The target is a MORN repeat variant from Hymenobacter sp. DG25B.

Target sequence: MYPLFVCIGLLGSCATLHGQQPAASKPAPNRFDTKGERKGKWQEYFDAHNTQLASQGRYRHGHPIGRWRYYGPQTGLERVERYHWLQPGVLTLTYYHPSGTIAKQGRARIASEPDGIHFYWYGIWRIYNPAGEPIQEEEYVVGKLFSRKAIKKVRK

Starting minibinder: MSEKLKSIIEALKQMGYPINEIIDNSKNEKEILKKIQKKLESMVYRSPAEKQLLEEVEELLKE

Co-folded model of the target and the binder:
């Protein structure tokens, strides 16, 4: 049979799939795989009618991947977490001013150890004013602020 | 204070939570954990890291 969905061209030709079908449907969000782990696109909302997006991102086999976006109820995009598939446990954190420009950005690690969960900032973090100009750098070593330096336009 | 609770506190500080106020206004570690649990549970959403932290808090509270 029929197979015609298979062919869709029971009416004559599978070629009719082109241009005459709606765009490929996307899977519904907020799904679990057969092992009960989160997969695919995940979204949370501020309201019961799912009209004010609060967060969204993707999971693969229960692990976050790619960019995760977080919104304030009145401020819009507040934070992006970017997970790096080649560097497990490493993420880039970007925080935003209410104006929509970057407020600060840097790297963090998350790791589970026998003594607990460790989440810490590391490396150079850059701080920006609302106009988008960098004004400060902070260096973190295993979550501890090691140094702080203002960024000035005067070279002297 | 237990090592696991210390790690949770440091992680939350890095995430910007006002943990010092919770510590200063709590009598013991169990009270600290319960306040952290309530804060995390009250949120509209929790990041993957926050979900892991909540699970650790729940495990410590069972002890």
């Amino acid at each position: 049979m029929y197979p015609l969905f298979v062919c869709i061209g029971l009416l004559g030709s599978c070629a009719t799939l082109h241009g005459q079908q709606p765009a490929a449907s996307k899977p519904a969000p907020n799904r679990f795989d057969t092992k009960g782990e989160r997969k695919g696109k995940w979204q949370e909302y501020f309201d019961a009618h799912n009209t004010q997006l609060a967060s969204q991102g993707r999971y693969r086999h229960g692990h976050p991947i790619g960019r995760w976006r977080y919104y304030g109820p009145q401020t819009g995009l507040e934070r992006v977490e970017r997970y790096h598939w080649l560097q497990p446990g490493v993420l880039t954190l970007t925080y935003y001013h209410p104006s929509g420009t970057i407020a600060k950005q840097g790297r963090a690690r998350i790791a589970s150890e026998p003594d607990g969960i460790h989440f810490y900032w590391y490396g150079i973090w850059r701080i920006y004013n609302p106009a988008g100009e960098p004004i400060q750098e902070e260096e973190y070593v295993v979550g501890k602020l090691f140094s702080r330096k203002a960024i000035k336009k005067v070279r002297k | 204070m237990s090592e696991k609770l210390k790690s949770i506190i440091e992680a939350l500080k890095q995430m910007g939570y006002p943990i010092n106020e919770i510590i200063d206004n709590s009598k013991n570690e169990k009270e600290i954990l319960k306040k952290i649990q309530k804060k995390l549970e009250s949120m509209v959403y929790r990041s993957p890291a926050e979900k892991q932290l909540l699970e650790e808090v729940e495990e410590l509270l069972k002890e």

None of these binders has been made or tested, so every structure and binding effect is a computed prediction.

## Mutant 1

Q: Does the binder substitution Arg46→Phe diminish binding?

A: No, predicted binding improves, and this mutant becomes the incumbent, the design that substitutions now build on. Arg46, in a binder loop, has no steady target contact. Phe46 only grazes target Tyr70, while binder Gln14 loses its packing against target Trp121, so the contacts hardly explain the gain.

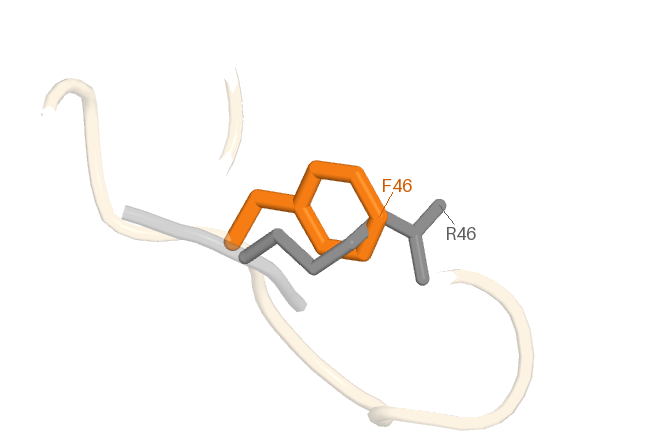
Arg46→Phe, with the old side chain gray and the new one orange; target residues, blue in close-ups, are too distant to appear here. Each close-up shows one of several predicted models, with close polar atoms joined by dashes; the text goes by what most predictions agree on, which may be fewer bonds.

## Mutant 2

Q: How do Ala11→Thr, Tyr45→Phe and Lys51→Arg change binding?

A: They erode predicted binding severely. In the incumbent, Ala11 in helix 1 rests on target Phe119, loop residue Tyr45 on a target patch including Ala54 and Tyr70, and Lys51 in helix 4 on target Arg38. The mutant cannot be placed reliably, leaving its contacts unknown and no single substitution to blame.

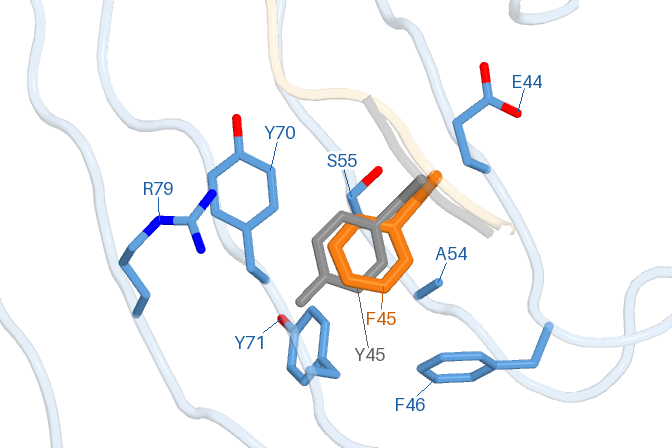
Tyr45→Phe near target Glu44, Ala54 and Tyr70.

## Mutant 3

Q: How does a binder with Ala11→Arg, Tyr45→Lys, Pro48→Gln and Gln52→Lys compare with the incumbent?

A: It probably underperforms by far, and its docking is uncertain. Besides altering positions 11 and 45, it replaces helix 4 residues that meet target Pro64, Ile110 and Ile117. Added positive charge may suit these largely nonpolar surfaces poorly.

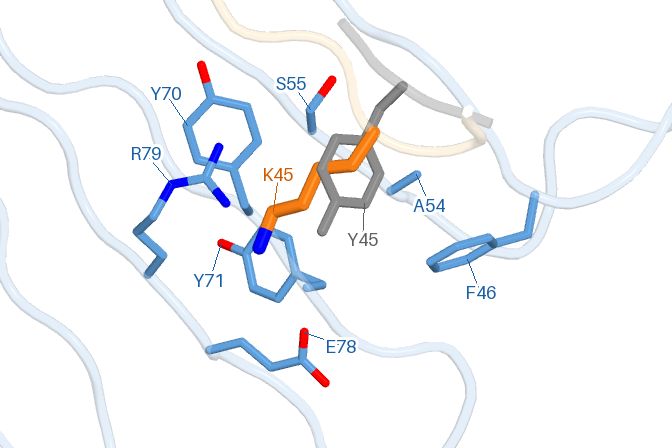
Tyr45→Lys, overlaid on the incumbent's pose, near target Phe46, Tyr70 and Arg79.

## Mutant 4

Q: Do Lys4→Glu, Ala11→Gly, Ala49→Ser and Glu56→Met reduce affinity?

A: Yes, predicted affinity falls sharply, and no dependable binding arrangement emerges. Glu4 could repel target Asp115, which Lys4 brushes, and Gly11 removes the methyl group resting on target Phe119. The helix 4 substitutions, beside target Ile110 and Ile117, may also contribute.

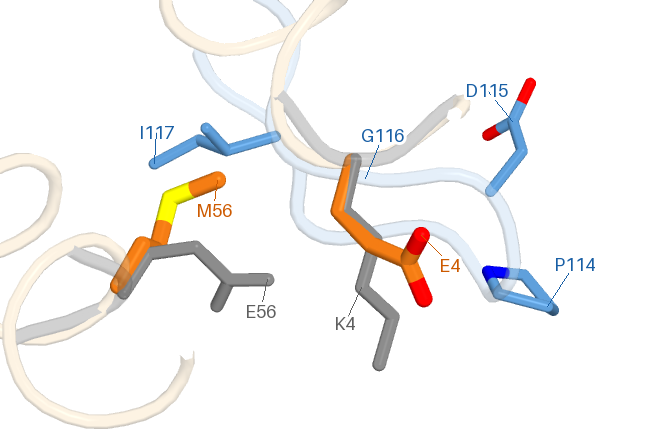
Glu56→Met and Lys4→Glu, overlaid on the incumbent's pose, near target Asp115 and Ile117.

## Mutant 5

Q: Gln14→Ser: good idea or bad idea?

A: Bad idea; predicted binding drops. From helix 1, Gln14 lies against target Phe119 and Tyr120 and hydrogen-bonds to the backbone of target Gly143. Serine is probably too short to do the same, though the mutant's placement is too uncertain to tell.

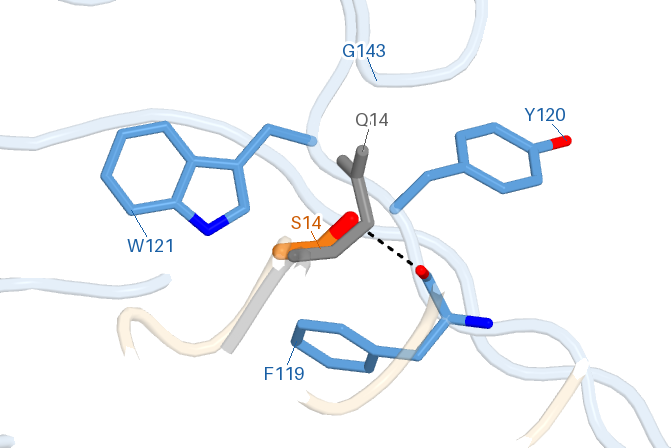
Gln14→Ser near target Phe119, Tyr120, Trp121 and Gly143.

## Mutant 6

Q: Is binding diminished by Met15→Tyr?

A: Yes, modelled binding weakens, with no clear docked position. Met15 in helix 1 leans on target Phe119, and a rigid ring may fit there less easily than flexible methionine.

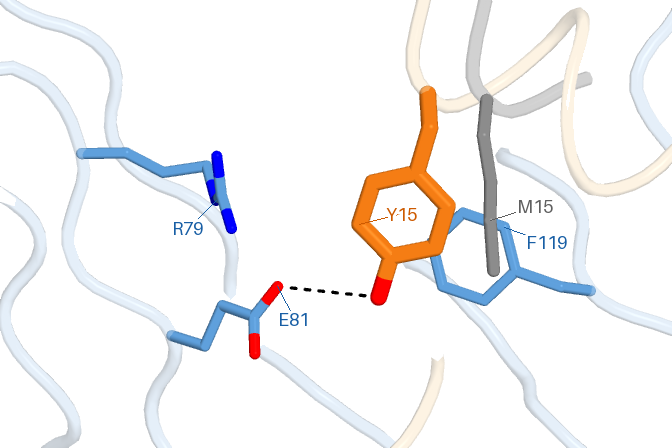
Met15→Tyr near target Arg79, Glu81 and Phe119.

## Mutant 7

Q: What do Lys4→His, Met15→Trp, Tyr45→Gln and Pro48→Tyr do to binding?

A: They are predicted to erode it badly. Trp15 puts another ring where methionine meets target Phe119, which may repeat the trouble with Tyr15. With four substitutions and no trustworthy structure, the cause stays open.

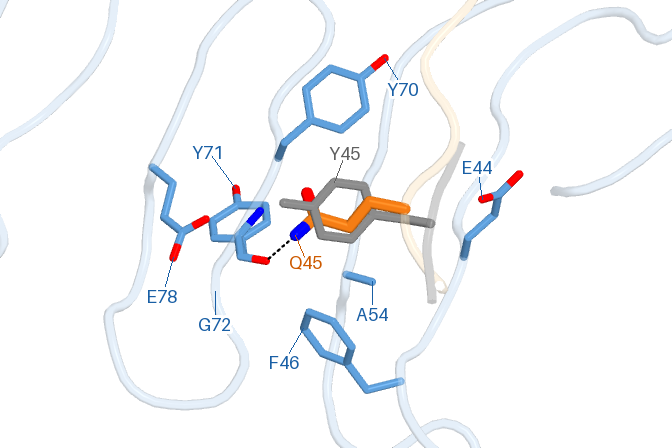
Tyr45→Gln near target Glu44, Phe46 and Tyr70.

## Mutant 8

Q: How does Gln14→Asp measure up against the incumbent?

A: It probably falls far short, and its contacts cannot be assigned. Aspartate is shorter than glutamine, negatively charged and unable to donate a side-chain hydrogen bond, plausibly a poor match for the target's aromatic residues and backbone here.

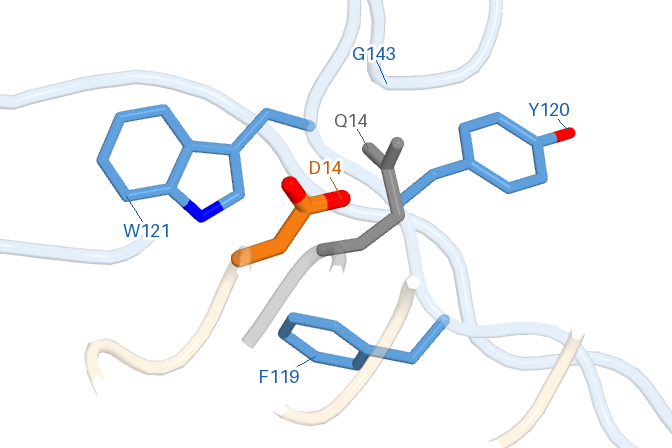
Gln14→Asp near target Phe119, Tyr120, Trp121 and Gly143.

## Mutant 9

Q: Do Glu3→Lys, Ala11→Val, Tyr45→Gln and Pro48→Leu lower affinity?

A: Yes, expected affinity plunges, and the complex is poorly defined. Every mutant replacing binder Ala11 so far fares much worse, hinting at a close fit against target Phe119, although other substitutions always come along.

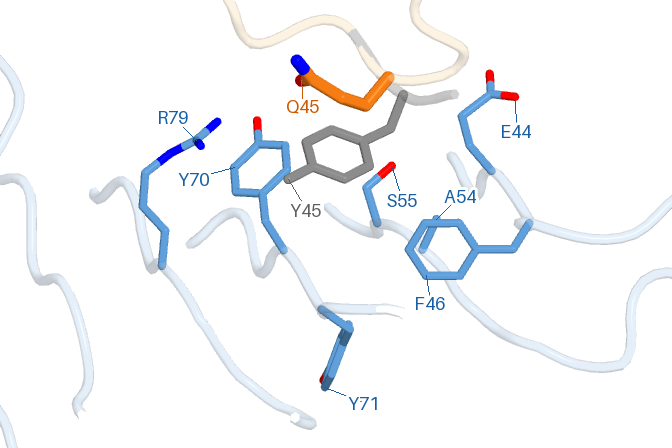
Tyr45→Gln, overlaid on the incumbent's pose, near target Glu44, Ala54 and Tyr70.

## Mutant 10

Q: Are Pro18→Tyr, Val44→Pro and Pro48→His a good or bad move?

A: A bad one; computed binding declines. In the binder's loops, position 18 still has no steady partner and Pro44 keeps valine's contact with target Phe46. His48 retains target Pro64 but gives up target Tyr59, Trp68 and Tyr83. Binder Gln14 and Gln52 also lose hydrogen bonds, and these losses may outweigh gains such as a backbone hydrogen bond between binder Lys4 and target Asp115.

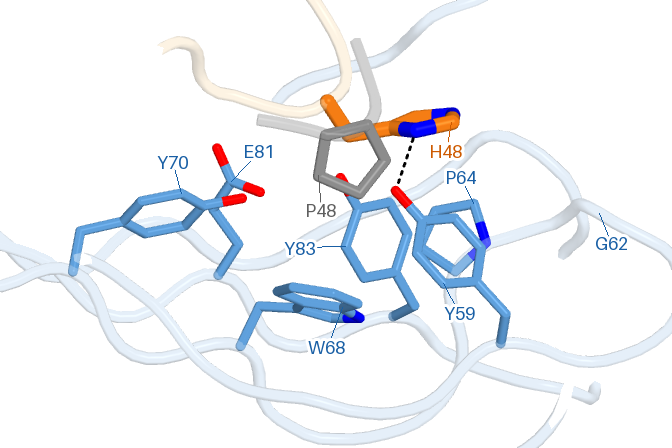
Pro48→His near target Tyr59, Pro64, Trp68 and Tyr83.

## Mutant 11

Q: Is binding diminished with Lys4→Arg, Pro48→Tyr and Ala49→Ile?

A: No, it is predicted to be greatly enhanced, and all three substitutions enter the incumbent. Tyr48 keeps target Pro64 and trades proline's aromatic neighbors for target Ile110 and a hydrogen bond to target His63. Where Ala49 only skims the surface, Ile49 settles against target Ile110 and Phe119. Arg4 meets target Asp115 more fully than lysine, and binder Gln14 shifts its hydrogen bond to the backbone of target Trp121.

Fuller hydrophobic packing by helix 4 is a plausible explanation, though no substitution is isolated. Tyr48 also appears in mutant 7, a reminder that a losing combination does not condemn all its members.

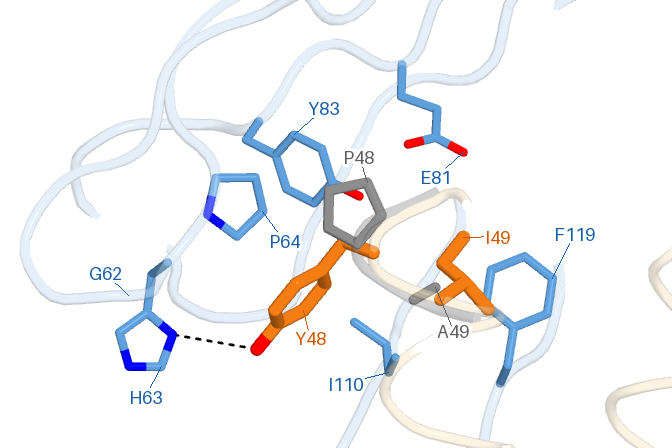
Pro48→Tyr and Ala49→Ile near target His63, Pro64, Ile110 and Phe119.

## Mutant 12

Q: How does Val44→Trp change binding?

A: It erodes predicted binding. Valine in this binder loop sits against target Phe46, whereas tryptophan finds no lasting contact, perhaps because it is too bulky for that spot.

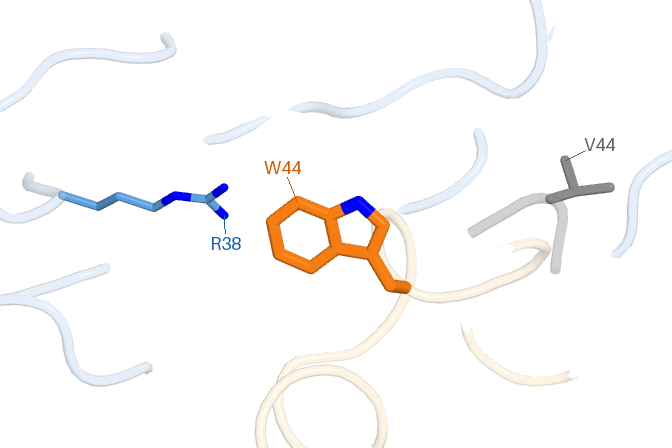
Val44→Trp near target Arg38, with the earlier binder overlaid on the mutant's pose.

## Mutant 13

Q: How does Glu50→Gln compare with the incumbent?

A: It probably matches it, and the incumbent stays. Glu50 in helix 4 only brushes target Arg79, and Gln50 has no steady partner, suggesting that this charge contributes little.

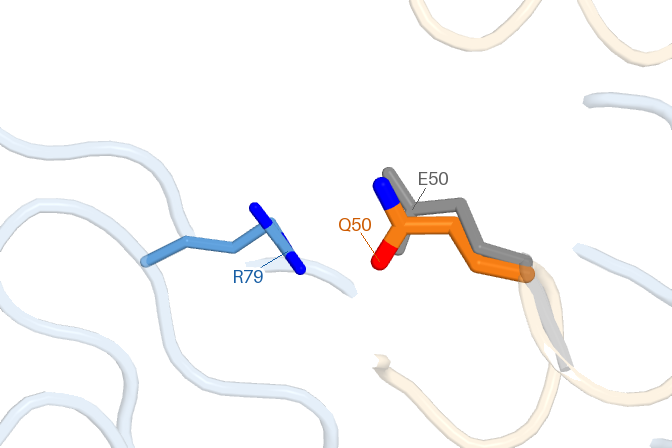
Glu50→Gln near target Arg79.

## Mutant 14

Q: Do Glu3→Gly, Tyr48→Phe, Ile49→Val and Glu56→Asp reduce affinity?

A: Yes, predicted affinity falls. Phe48 lacks the hydroxyl for bonding to target His63 and loses target Ile110, while the smaller Val49 keeps isoleucine's partners. Asp56 gains a hydrogen bond to the backbone of target Ile117 as binder Ser7 loses one. Gly3 removes a like charge near target Asp115 but may loosen helix 1. These effects cannot be separated.

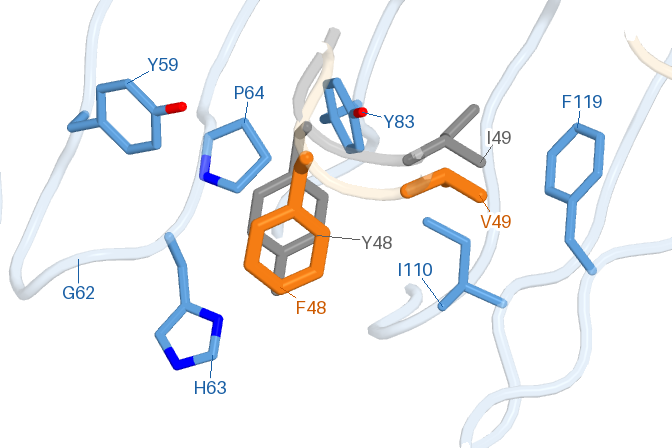
Tyr48→Phe and Ile49→Val near target His63, Pro64, Ile110 and Phe119.

## Mutant 15

Q: Glu10→Asp, Tyr45→Arg, Leu53→Asn and Glu56→Phe: good idea or bad?

A: Bad; modelled binding drops steeply, leaving no reliable view of the new contacts. Shortening Glu10 could strain its salt bridge with target Lys144, and replacing Leu53 and Glu56 could disturb the fit around target Ile117.

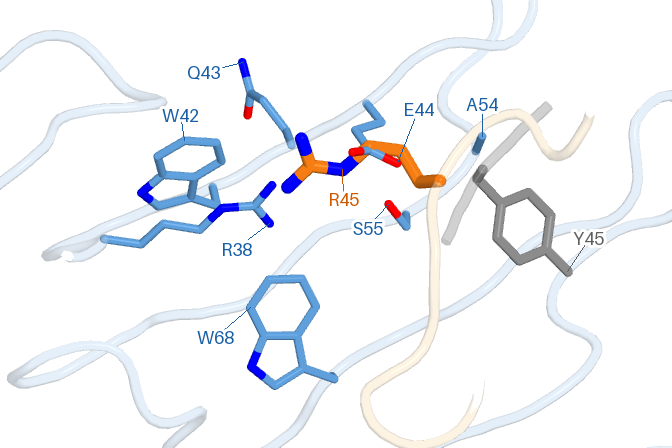
Tyr45→Arg, overlaid on the incumbent's pose, near target Arg38, Glu44 and Trp68.

## Mutant 16

Q: Does binding weaken with Glu3→Asn, Arg4→Met, Ala11→Glu and Gln14→Trp?

A: Yes, it is predicted to weaken greatly, and the binder's position is unresolved. Glu11 would put a charge against target Phe119, while Trp14 removes the amide that bonds to the backbone of target Trp121. Either could contribute.

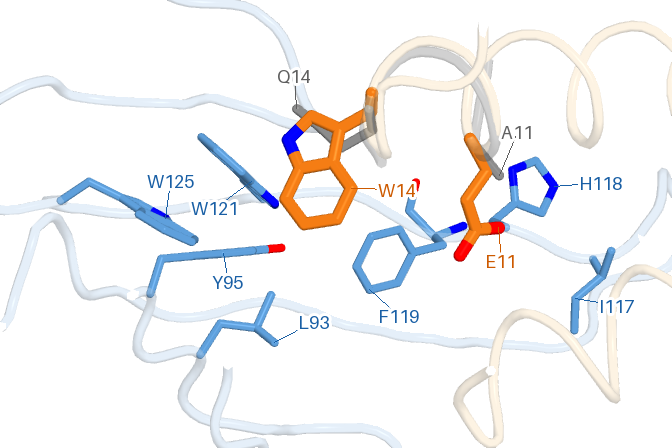
Gln14→Trp and Ala11→Glu, overlaid on the incumbent's pose, near target Ile117, Phe119 and Trp121.

## Mutant 17

Q: How do Glu3→Lys, Arg4→Lys, Met43→Gly and Tyr45→His change binding?

A: They boost predicted binding, and all four are kept. Lys3 replaces a negative charge near target Asp115, and both lysines rest against that residue, so charge matching may help. Binder Lys51 gains a salt bridge with target Glu44, and binder Glu56 a hydrogen bond to the backbone of target Ile117.

Loop position 43 has no steady contact before or after, and His45 gives up tyrosine's packing against target Phe46, Ala54 and Tyr70. Although many losing mutants replace Tyr45, it appears dispensable in this combination.

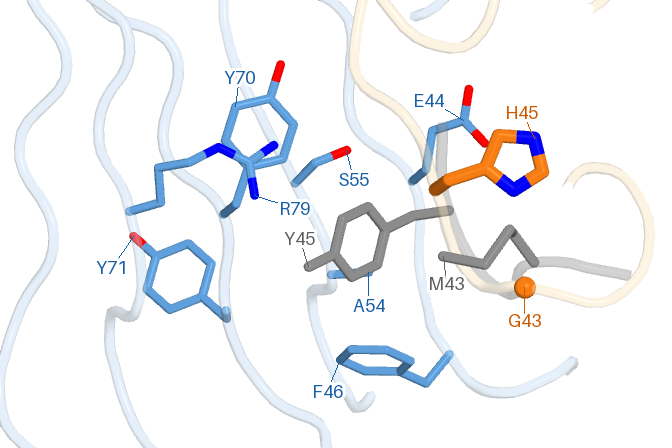
Tyr45→His and Met43→Gly near target Phe46, Ala54 and Tyr70.

## What the target wants

Mutant 17 is the best design overall, with a confidently modelled interface and far better predicted binding than the start. It carries Glu3→Lys, Met43→Gly, Tyr45→His, Arg46→Phe, Pro48→Tyr and Ala49→Ile.

Final sequence: MSKKLKSIIEALKQMGYPINEIIDNSKNEKEILKKIQKKLESGVHFSYIEKQLLEEVEELLKE

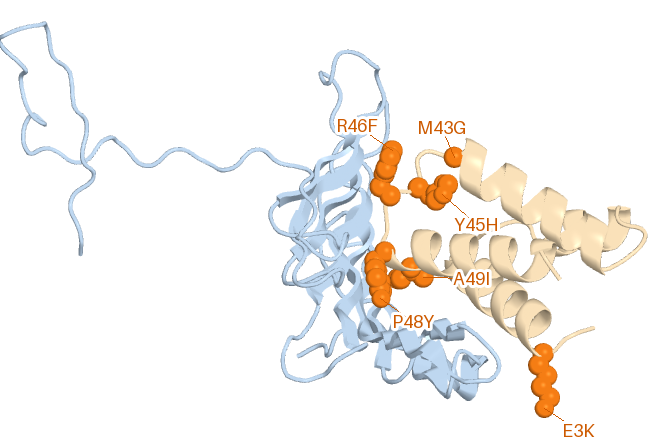
The final complex, with the target pale blue, the binder pale orange and side chains that differ from the start as orange spheres.

The predictions favor nonpolar packing around target Phe119, Ile110 and Pro64, supplied by the binder's small Ala11, flexible Met15 and larger Tyr48 and Ile49. They also favor a long, neutral amide at binder position 14, reaching the target backbone, and compact Val44 against target Phe46. The binder's own Phe46 is preferred to arginine, for unclear reasons.

Around this core, the favored design places lysines at positions 3 and 4 beside target Asp115, pairs Glu10 with target Lys144 and Lys51 with target Glu44, and bonds Ser7 and Glu56 to the backbone of target Ile117. None of these contributions is tested alone.

Single substitutions argue for avoiding short polar residues at binder position 14, tyrosine at 15 and tryptophan at 44. More tentatively, since the evidence comes only from combinations, the predictions favor leaving Ala11 alone and keeping negative charge away from target Asp115.